# Fitting an antibody Fv to an oyster tripartite motif protein

A protein surface that mixes exposed hydrophobic side chains with charged and polar ones poses an awkward chemical problem. A binder gains by covering the greasy parts, but in doing so it strips water from their neighbours, which then need new partners. The site here, built mostly of strands and loops on tripartite motif-containing protein 2-like from Crassostrea, is such a surface.

Target sequence, possibly a single domain of the protein: MAENNNGDICVSDRNAGAVVVIDRKGRVRFRYDGTSAGMKGLLSLQCIVTDAWGHIIVADVNNACLHILDQNGNFLRYVDNRKLIKPVGLSIDTKGRLWVALSGTGEIKVIEYLK

Starting Fv: VH: EVQLQQSGAELVKPGASVKLSCTASGFIFPLYPIHWVKQRPEQGLEWIGRIVPGNGYTKYDPKFQGKATITADTSSNTAYLQLSSLTSEDTAVYYCARLGDDDYWGQGTTLTVSS VL: DIVLTQSQKFMSTSVGDRVSVTCKASQNVYLTLAWYQQKPGQSPKALIYSADNRQSGVPDRFTGSGSGTDFTLTISNVQSEDLAEYFCQQHNGGVYTFGGGTKLEIK

Predicted starting complex, target first:
Amino acid sequence: MAENNNGDICVSDRNAGAVVVIDRKGRVRFRYDGTSAGMKGLLSLQCIVTDAWGHIIVADVNNACLHILDQNGNFLRYVDNRKLIKPVGLSIDTKGRLWVALSGTGEIKVIEYLK
Amino acid sequence: EVQLQQSGAELVKPGASVKLSCTASGFIFPLYPIHWVKQRPEQGLEWIGRIVPGNGYTKYDPKFQGKATITADTSSNTAYLQLSSLTSEDTAVYYCARLGDDDYWGQGTTLTVSS
Amino acid sequence: DIVLTQSQKFMSTSVGDRVSVTCKASQNVYLTLAWYQQKPGQSPKALIYSADNRQSGVPDRFTGSGSGTDFTLTISNVQSEDLAEYFCQQHNGGVYTFGGGTKLEIK
């Protein structure tokens, strides 16, 4: 799970294939299941990070990509669609670069995702 | 300071098309969805859709599919709303907005469709 | 399609009163509901986000409450400058909709 800059807690609900965003009082603010991005089928979510701008970044194993959302759950873009085989780890470094651990290929990719 | 500056009032004939503009300043334009909202007297506010300027991804209310086209130009920090096949029902004030925990609205553009 | 219903189109009140504007969603929208104020000739102004969080600079006499399908904006100690139309708005599922509005008149 990840804490966003507004105090929201972002967690994965693997059974439902959704990201659940919870406010500071423990209430569900919204859910994201990929349908607003035009995606068919269930998300297979492994990990979540947030950034300094309040984006929510989610690893999607089934589609071999990441999803980037804003604080309101709006889908902004995919990252490296169908190229990130089994993305199982995410982190953001002090330069704002996204580090992705891939169990499918055994490598770590560094991505400048704000372009 | 965040600002959304909209283009001036338009008077157009039925059947024509029009393109309204919304120029952003004070934030990183490609990263935030820009929304368009229609307001007619006694009809309230109607969400048309939004664009993510950095990648051009759009989402529309189904009733504006085919009527509205939302685009953005990141080099000029400007979002556009194009309305086609204009009728008297398109006479309204149109707002652009950045919606979220922090809301910012343009001043509105009055469109009049008159024979 | 999520429909927001504001059952009172017009409301009339006096300075110092307490009024409540209601908004009902056709399905669960969790906390993805905001309240807007619009004065004649002006752009909408956000008052409340995420059901019960006041926007910066909004007086504390404006209070949001509710979750799921039933939401309320309460204006305590109504002031003459509160003459406006009030709208709810939801964004669950990435599609935004607005309520039909409630016009508040001050006697």

All structures and effects on binding described here come from a structure prediction model, and none from a laboratory test. HC and LC mark the antibody's heavy and light chains, and residues without either mark belong to the target. Numbering runs sequentially along each chain and follows no antibody scheme. Each step edits the best design so far, called the parent.

At the start, HC Pro33, HC Val52 and HC Asn55 gather around target Leu76, with HC Tyr57 against Phe75. The first two LC loops meet the stretch from Lys25 to Arg31, and the third reaches Asn72 and Asn74.

## The heavy-chain loops around His55, Asn72 and Leu76

Step 1 combines HC Phe29Asp with HC Gly100Pro. With both adopted, the target is predicted to be held more tightly. HC Phe29 has no stable partner, whereas the aspartate hydrogen-bonds to His55. HC Gly100 only grazes Asn72, while the proline rests against it and may also stiffen CDR-H3. The contact of HC Leu31 with Leu114 and the salt bridge from LC Asp52 to Lys25 drop out. Neither edit can claim the gain alone, and both pass into the new parent.

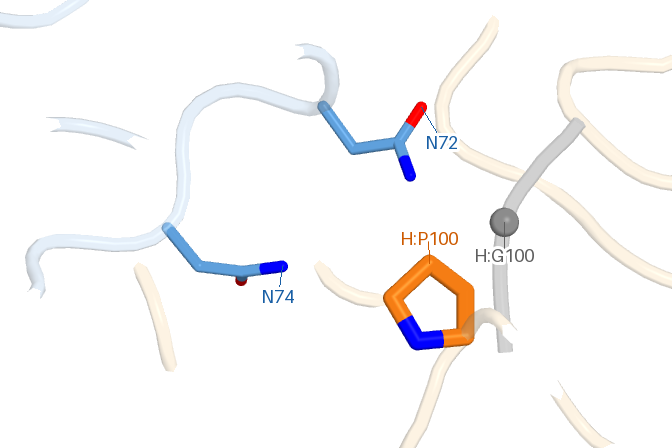
HC Gly100Pro beside target Asn72 and Asn74, with the old side chain gray, the new one orange and target residues blue, as in all close-ups. The close-ups each come from a single predicted structure, whose polar contacts are dashed; some don't hold up in repeat predictions, and the text doesn't count them.

In step 2, HC Tyr57Arg yields a binder expected to grip less firmly than the parent. The tyrosine lies against Phe75 and Tyr78. Arginine keeps Phe75 and hydrogen-bonds to the Ala37 backbone but gives up Tyr78, while HC Leu31 regains Leu114. A flat ring probably suits these aromatic neighbours better than a flexible, charged chain does. The tyrosine stays.

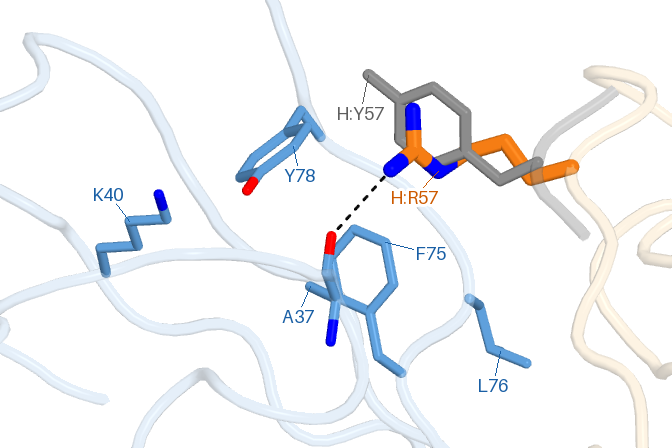
HC Tyr57Arg with target Ala37, Lys40, Phe75, Leu76 and Tyr78.

Step 3 pairs HC Ile28Asp with HC Pro33Asn, which according to the model likely diminishes binding. Neither residue at HC position 28 makes a lasting contact. At HC position 33, proline's contact with Leu76 gives way to a hydrogen bond from asparagine to Asp70. HC Arg50 and HC Tyr57 also gain hydrogen bonds to the backbone of Phe75 and Ser36, respectively. These contacts do not readily explain the loss or show which edit causes it, and both are dropped.

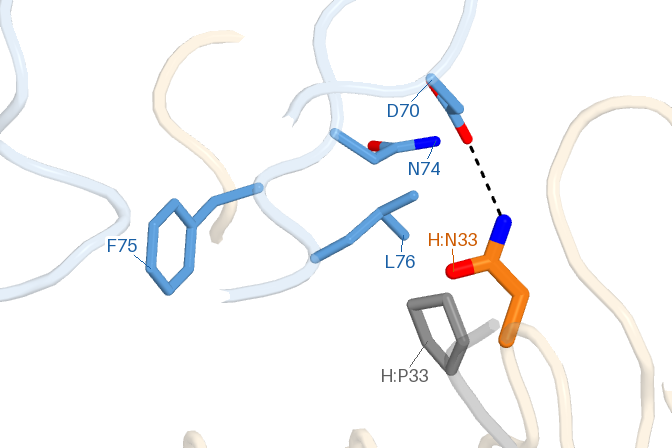
HC Pro33Asn with target Asp70, Asn74, Phe75 and Leu76.

After HC Gly54Phe in step 4, predicted affinity improves. The glycine in CDR-H2 offers the target nothing steady, whereas the phenyl ring lies against Arg77, Leu114 and Lys115. Arginine and lysine have long hydrocarbon stems, so together with the leucine they plausibly make a nonpolar bed for the ring. CDR-H1 also settles in, with HC Asp29 meeting Trp53 and HC Pro30 meeting Trp53 and Leu114. This design becomes the parent.

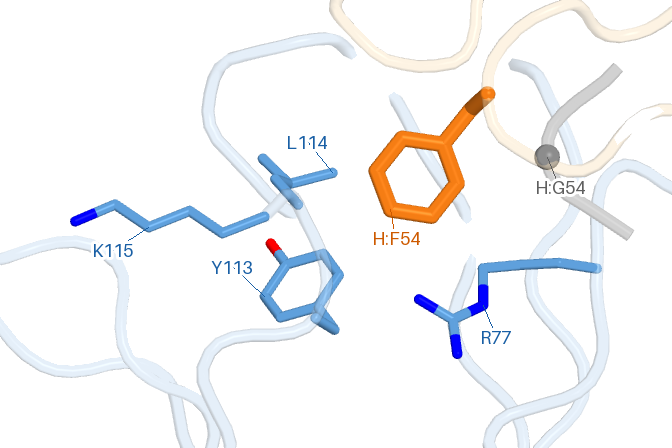
HC Gly54Phe with target Arg77, Tyr113, Leu114 and Lys115.

The step 5 variant, HC Asp101Ser, shows essentially no change in computed affinity. The aspartate hydrogen-bonds to Asn72, and the shorter serine finds no regular partner. That bond appears to be worth little, perhaps because water serves about as well. The parent is kept.

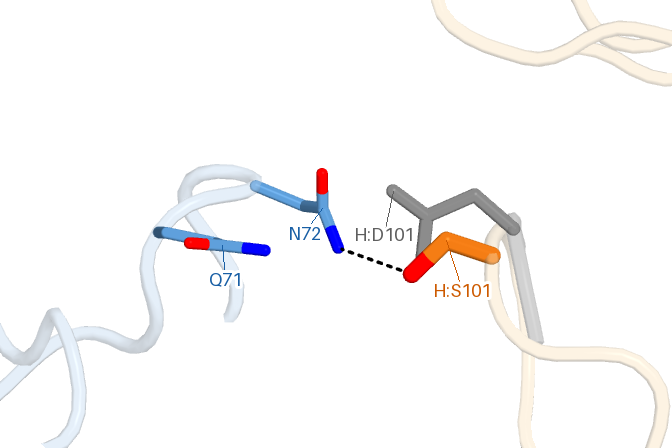
HC Asp101Ser with target Gln71 and Asn72.

Incorporating HC Ile28Thr in step 6 is predicted to reduce affinity. Isoleucine merely brushes Trp53, yet with threonine, which holds no contact, the Fv shifts on the target. HC Asp29 loses Trp53 and His55, and HC Pro30 loses Trp53. New contacts of HC Tyr32 with Leu76, HC Val52 with Phe75 and HC Tyr57 with Ser36 apparently fail to compensate. The isoleucine may help shape CDR-H1, and it is retained.

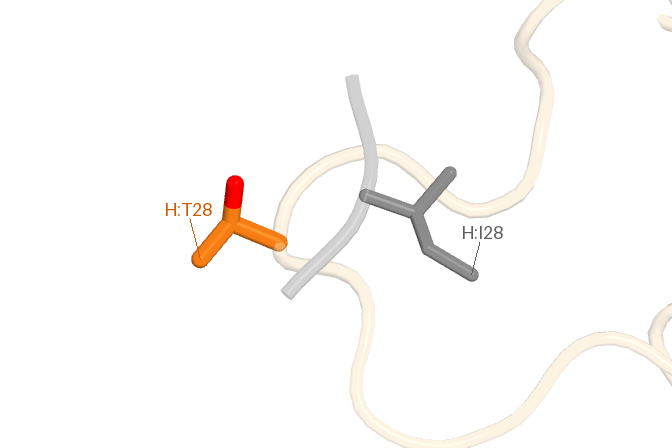
HC Ile28Thr, with the old binder laid onto the new pose and no target residue near enough to draw.

## The basic patch at Lys25 and Arg27

Step 7 makes LC Asp52Arg. Should it be adopted, the target is expected to be held far more weakly. In the current parent the aspartate forms salt bridges with both Lys25 and Arg27, while with arginine the model cannot place the binder reliably. Repulsion between positive charges is the natural inference, though there is no trustworthy structure to confirm it. The aspartate remains.

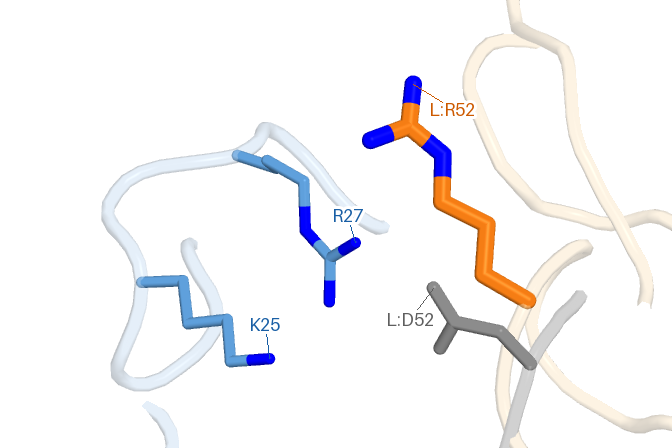
LC Asp52Arg with target Lys25 and Arg27.

## Phe75 and the hydrophobic surface beside Leu76

In step 8, HC Tyr57Gln gives a binder whose modelled grip is much less firm than the parent's. Here the tyrosine leans on Phe75 and hydrogen-bonds to the Ser36 backbone, whereas glutamine only skims Ala37, Gly38 and Tyr78. The Fv moves, bringing HC Tyr32 to Asp70 and Leu76, and HC Arg50 to the Ser36 backbone. Meanwhile HC Asp29 and HC Pro30 leave Trp53, and the bond to His55 breaks. As with arginine, a flexible polar chain seems a poor substitute for the ring, and the edit is discarded.

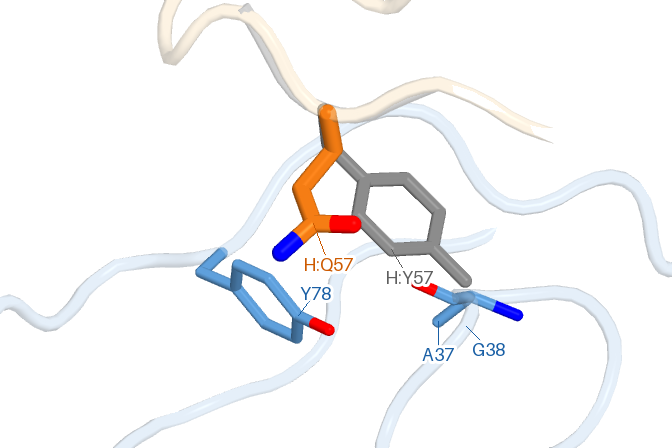
HC Tyr57Gln with target Ala37, Gly38 and Tyr78, the old binder overlaid on the new pose.

Step 9 joins HC Leu31Phe to HC Tyr57Phe, and the model says this likely diminishes binding greatly. In the parent, HC Leu31 nestles among His55, Ile68, Leu76, Arg77 and Leu114, but phenylalanine there reaches only Arg77. HC Phe57, lacking the hydroxyl, loses the Ser36 hydrogen bond and leaves Phe75 to lie along Ser36, Ala37 and Gly38. The binder again changes position and, despite new contacts elsewhere, loses the hold of HC Asp29 and HC Pro30 around Trp53 and His55. Either edit could be responsible, and neither is kept.

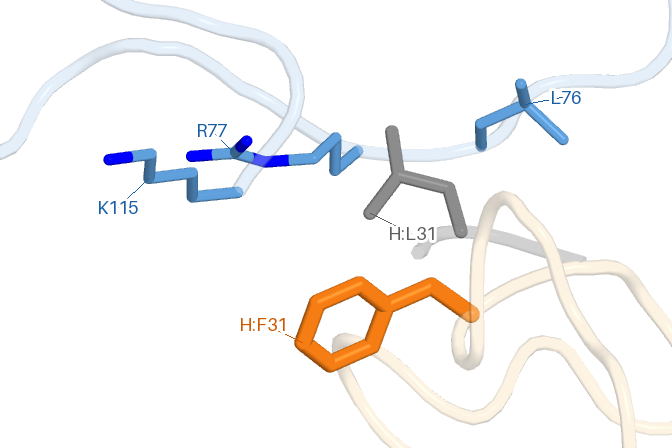
HC Leu31Phe with target Leu76, Arg77 and Lys115, the old binder overlaid on the new pose.

After HC Leu31Met alone in step 10, computed affinity is reduced. Methionine sustains none of leucine's contacts. HC Pro30 also loses Leu114, HC Asn55 its hydrogen bond to the Leu76 backbone, and LC Asp52 its bridge to Lys25. Since methionine and phenylalanine are both hydrophobic, leucine's compact, branched shape is probably what fits here. The parent stands.

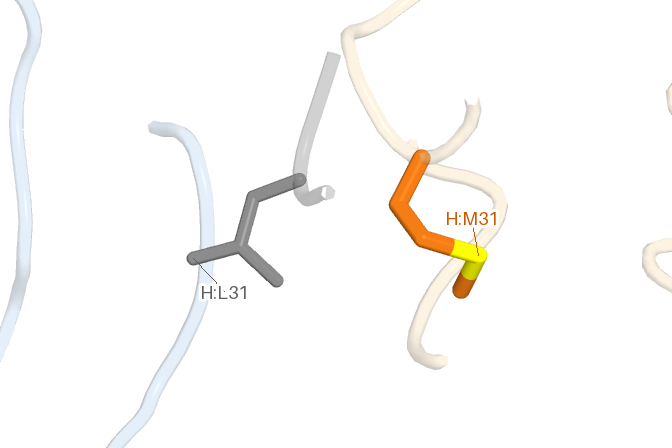
HC Leu31Met, with the old binder laid onto the new pose and no target residue within drawing range.

## The light-chain edge and the heavy-chain loops

The step 11 variant, HC Val52Leu with LC Asp52Tyr, shows a large loss in predicted affinity. In the parent, HC Val52 touches Leu76 and LC Asp52 pairs with Lys25 and Arg27. The variant has no dependable arrangement from which to read new contacts. Removing the negative charge is a plausible cause, in line with step 7, but crowding by the larger leucine could contribute. Both edits are left behind.

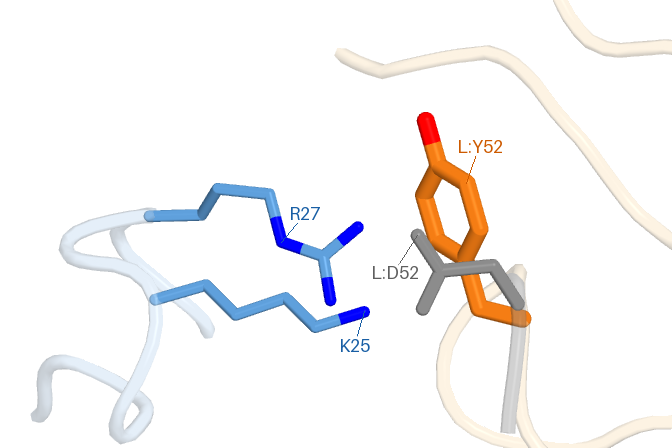
LC Asp52Tyr with target Lys25 and Arg27.

Incorporating HC Ile28Gly and LC Leu31Tyr in step 12 is expected to cut affinity sharply. LC Leu31 lies along Arg27, Val28 and Arg29, and its backbone hydrogen-bonds to that of Arg29. Tyrosine retains only Arg27, perhaps because its bulk holds the backbones apart. HC Gly28 grazes Trp53 much as isoleucine does, and HC Pro33 loses Leu76. Step 6 shows that HC position 28 is itself sensitive, so the blame cannot be assigned, and the parent is unchanged.

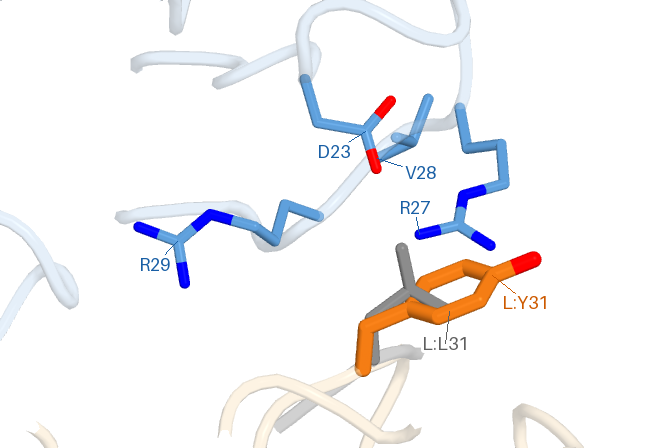
LC Leu31Tyr with target Asp23, Arg27, Val28 and Arg29.

Step 13 brings HC Pro30Ile and LC Leu31Val. With these in place, the modelled hold on the target is far weaker. The proline normally meets Trp53 and Leu114, and the leucine runs from Arg27 to Arg29, but no credible complex emerges for the variant. Losing proline may loosen CDR-H1, and valine may be too short for its surface, though the pair cannot separate these ideas. Neither goes forward.

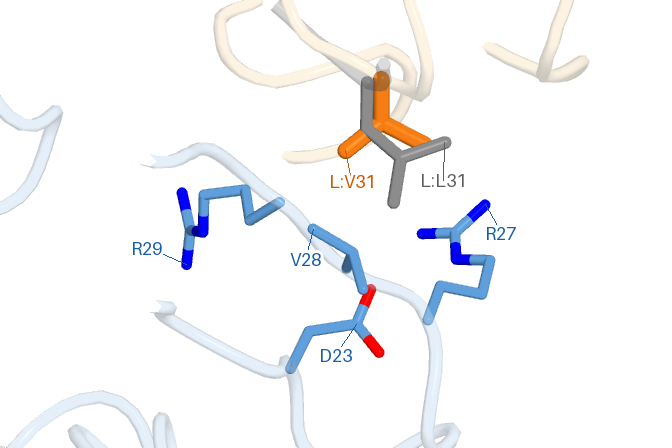
LC Leu31Val with target Asp23, Arg27, Val28 and Arg29.

## Around Leu76 and Asp70

In step 14, HC Val52Ala yields a binder predicted to grip less firmly than the parent. Alanine still touches Leu76, as valine does, but HC Asn55 and HC Tyr57 lose their hydrogen bonds to the backbone of Leu76 and Ser36. Valine's particular size may brace CDR-H2 so that these neighbours line up, and it stays.

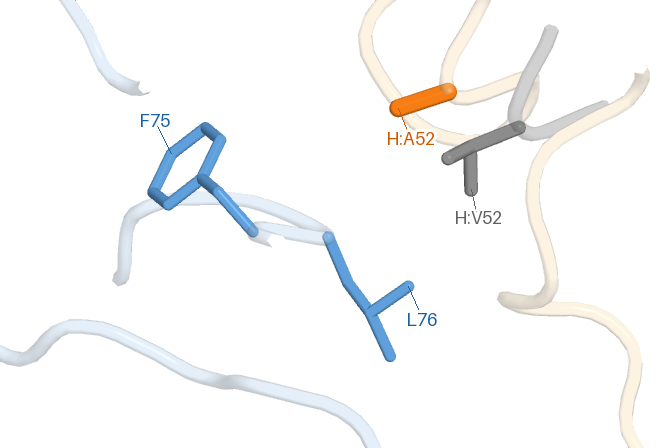
HC Val52Ala with target Phe75 and Leu76.

Step 15 is HC Pro33Asp, which by the model's account likely enhances binding. Proline's contact with Leu76 is replaced by a carboxylate close to Asp70. Like charges would ordinarily repel, so the contacts do not explain the gain. The result does caution against blaming step 3 simply on the loss of this proline. The edit is carried forward.

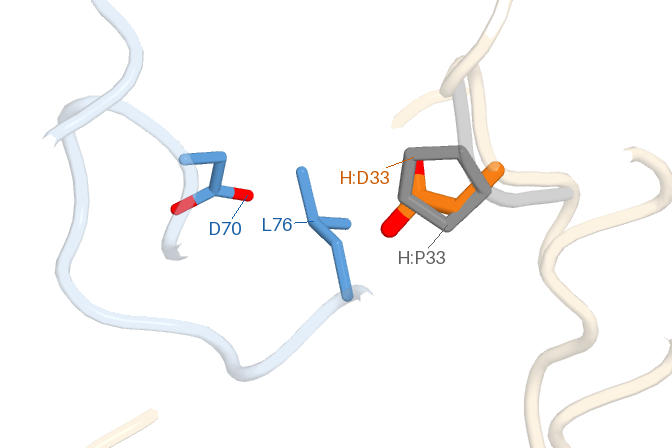
HC Pro33Asp with target Asp70 and Leu76.

## The whole interface

The best design carries HC Phe29Asp, HC Pro33Asp, HC Gly54Phe and HC Gly100Pro, with the LC unchanged. It is predicted to bind far better than the starting Fv, and its interface is modelled with confidence.

Final Fv: VH: EVQLQQSGAELVKPGASVKLSCTASGFIDPLYDIHWVKQRPEQGLEWIGRIVPFNGYTKYDPKFQGKATITADTSSNTAYLQLSSLTSEDTAVYYCARLPDDDYWGQGTTLTVSS VL: DIVLTQSQKFMSTSVGDRVSVTCKASQNVYLTLAWYQQKPGQSPKALIYSADNRQSGVPDRFTGSGSGTDFTLTISNVQSEDLAEYFCQQHNGGVYTFGGGTKLEIK

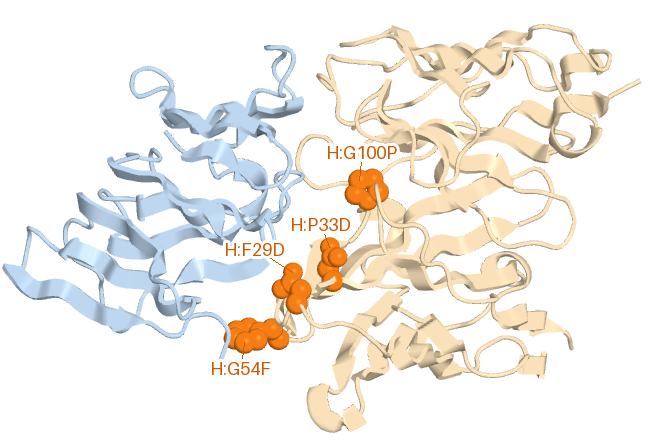
The whole final complex, with the target pale blue, the binder pale orange and the side chains that differ from the start as orange spheres.

On the heavy chain, the predictions favor closely fitted nonpolar side chains over Phe75, Leu76, Arg77 and Leu114. That means branched HC Leu31 and HC Val52, and aromatic HC Phe54 and HC Tyr57, with HC Asn55 bonding to the target backbone. HC Asp29 and HC Pro30 cover the Trp53 region, and HC Ile28 is worth keeping despite its faint contact. HC Asp29 and HC Pro100 are supported only as a pair, HC Asp33 is favored for no evident reason, and HC position 101 tolerates serine.

On the light chain, they favor a negative charge at LC position 52, facing Lys25 and Arg27. They also favor keeping LC Leu31 alongside Arg29, although its replacements appear only in paired edits.

The predictions argue against reversing that charge, swapping HC Tyr57 for a flexible polar chain, shrinking HC Val52, or treating hydrophobic residues as interchangeable. An extra hydrogen bond is no assurance of better predicted binding, so each edit is best judged together with what happens to the contacts around it.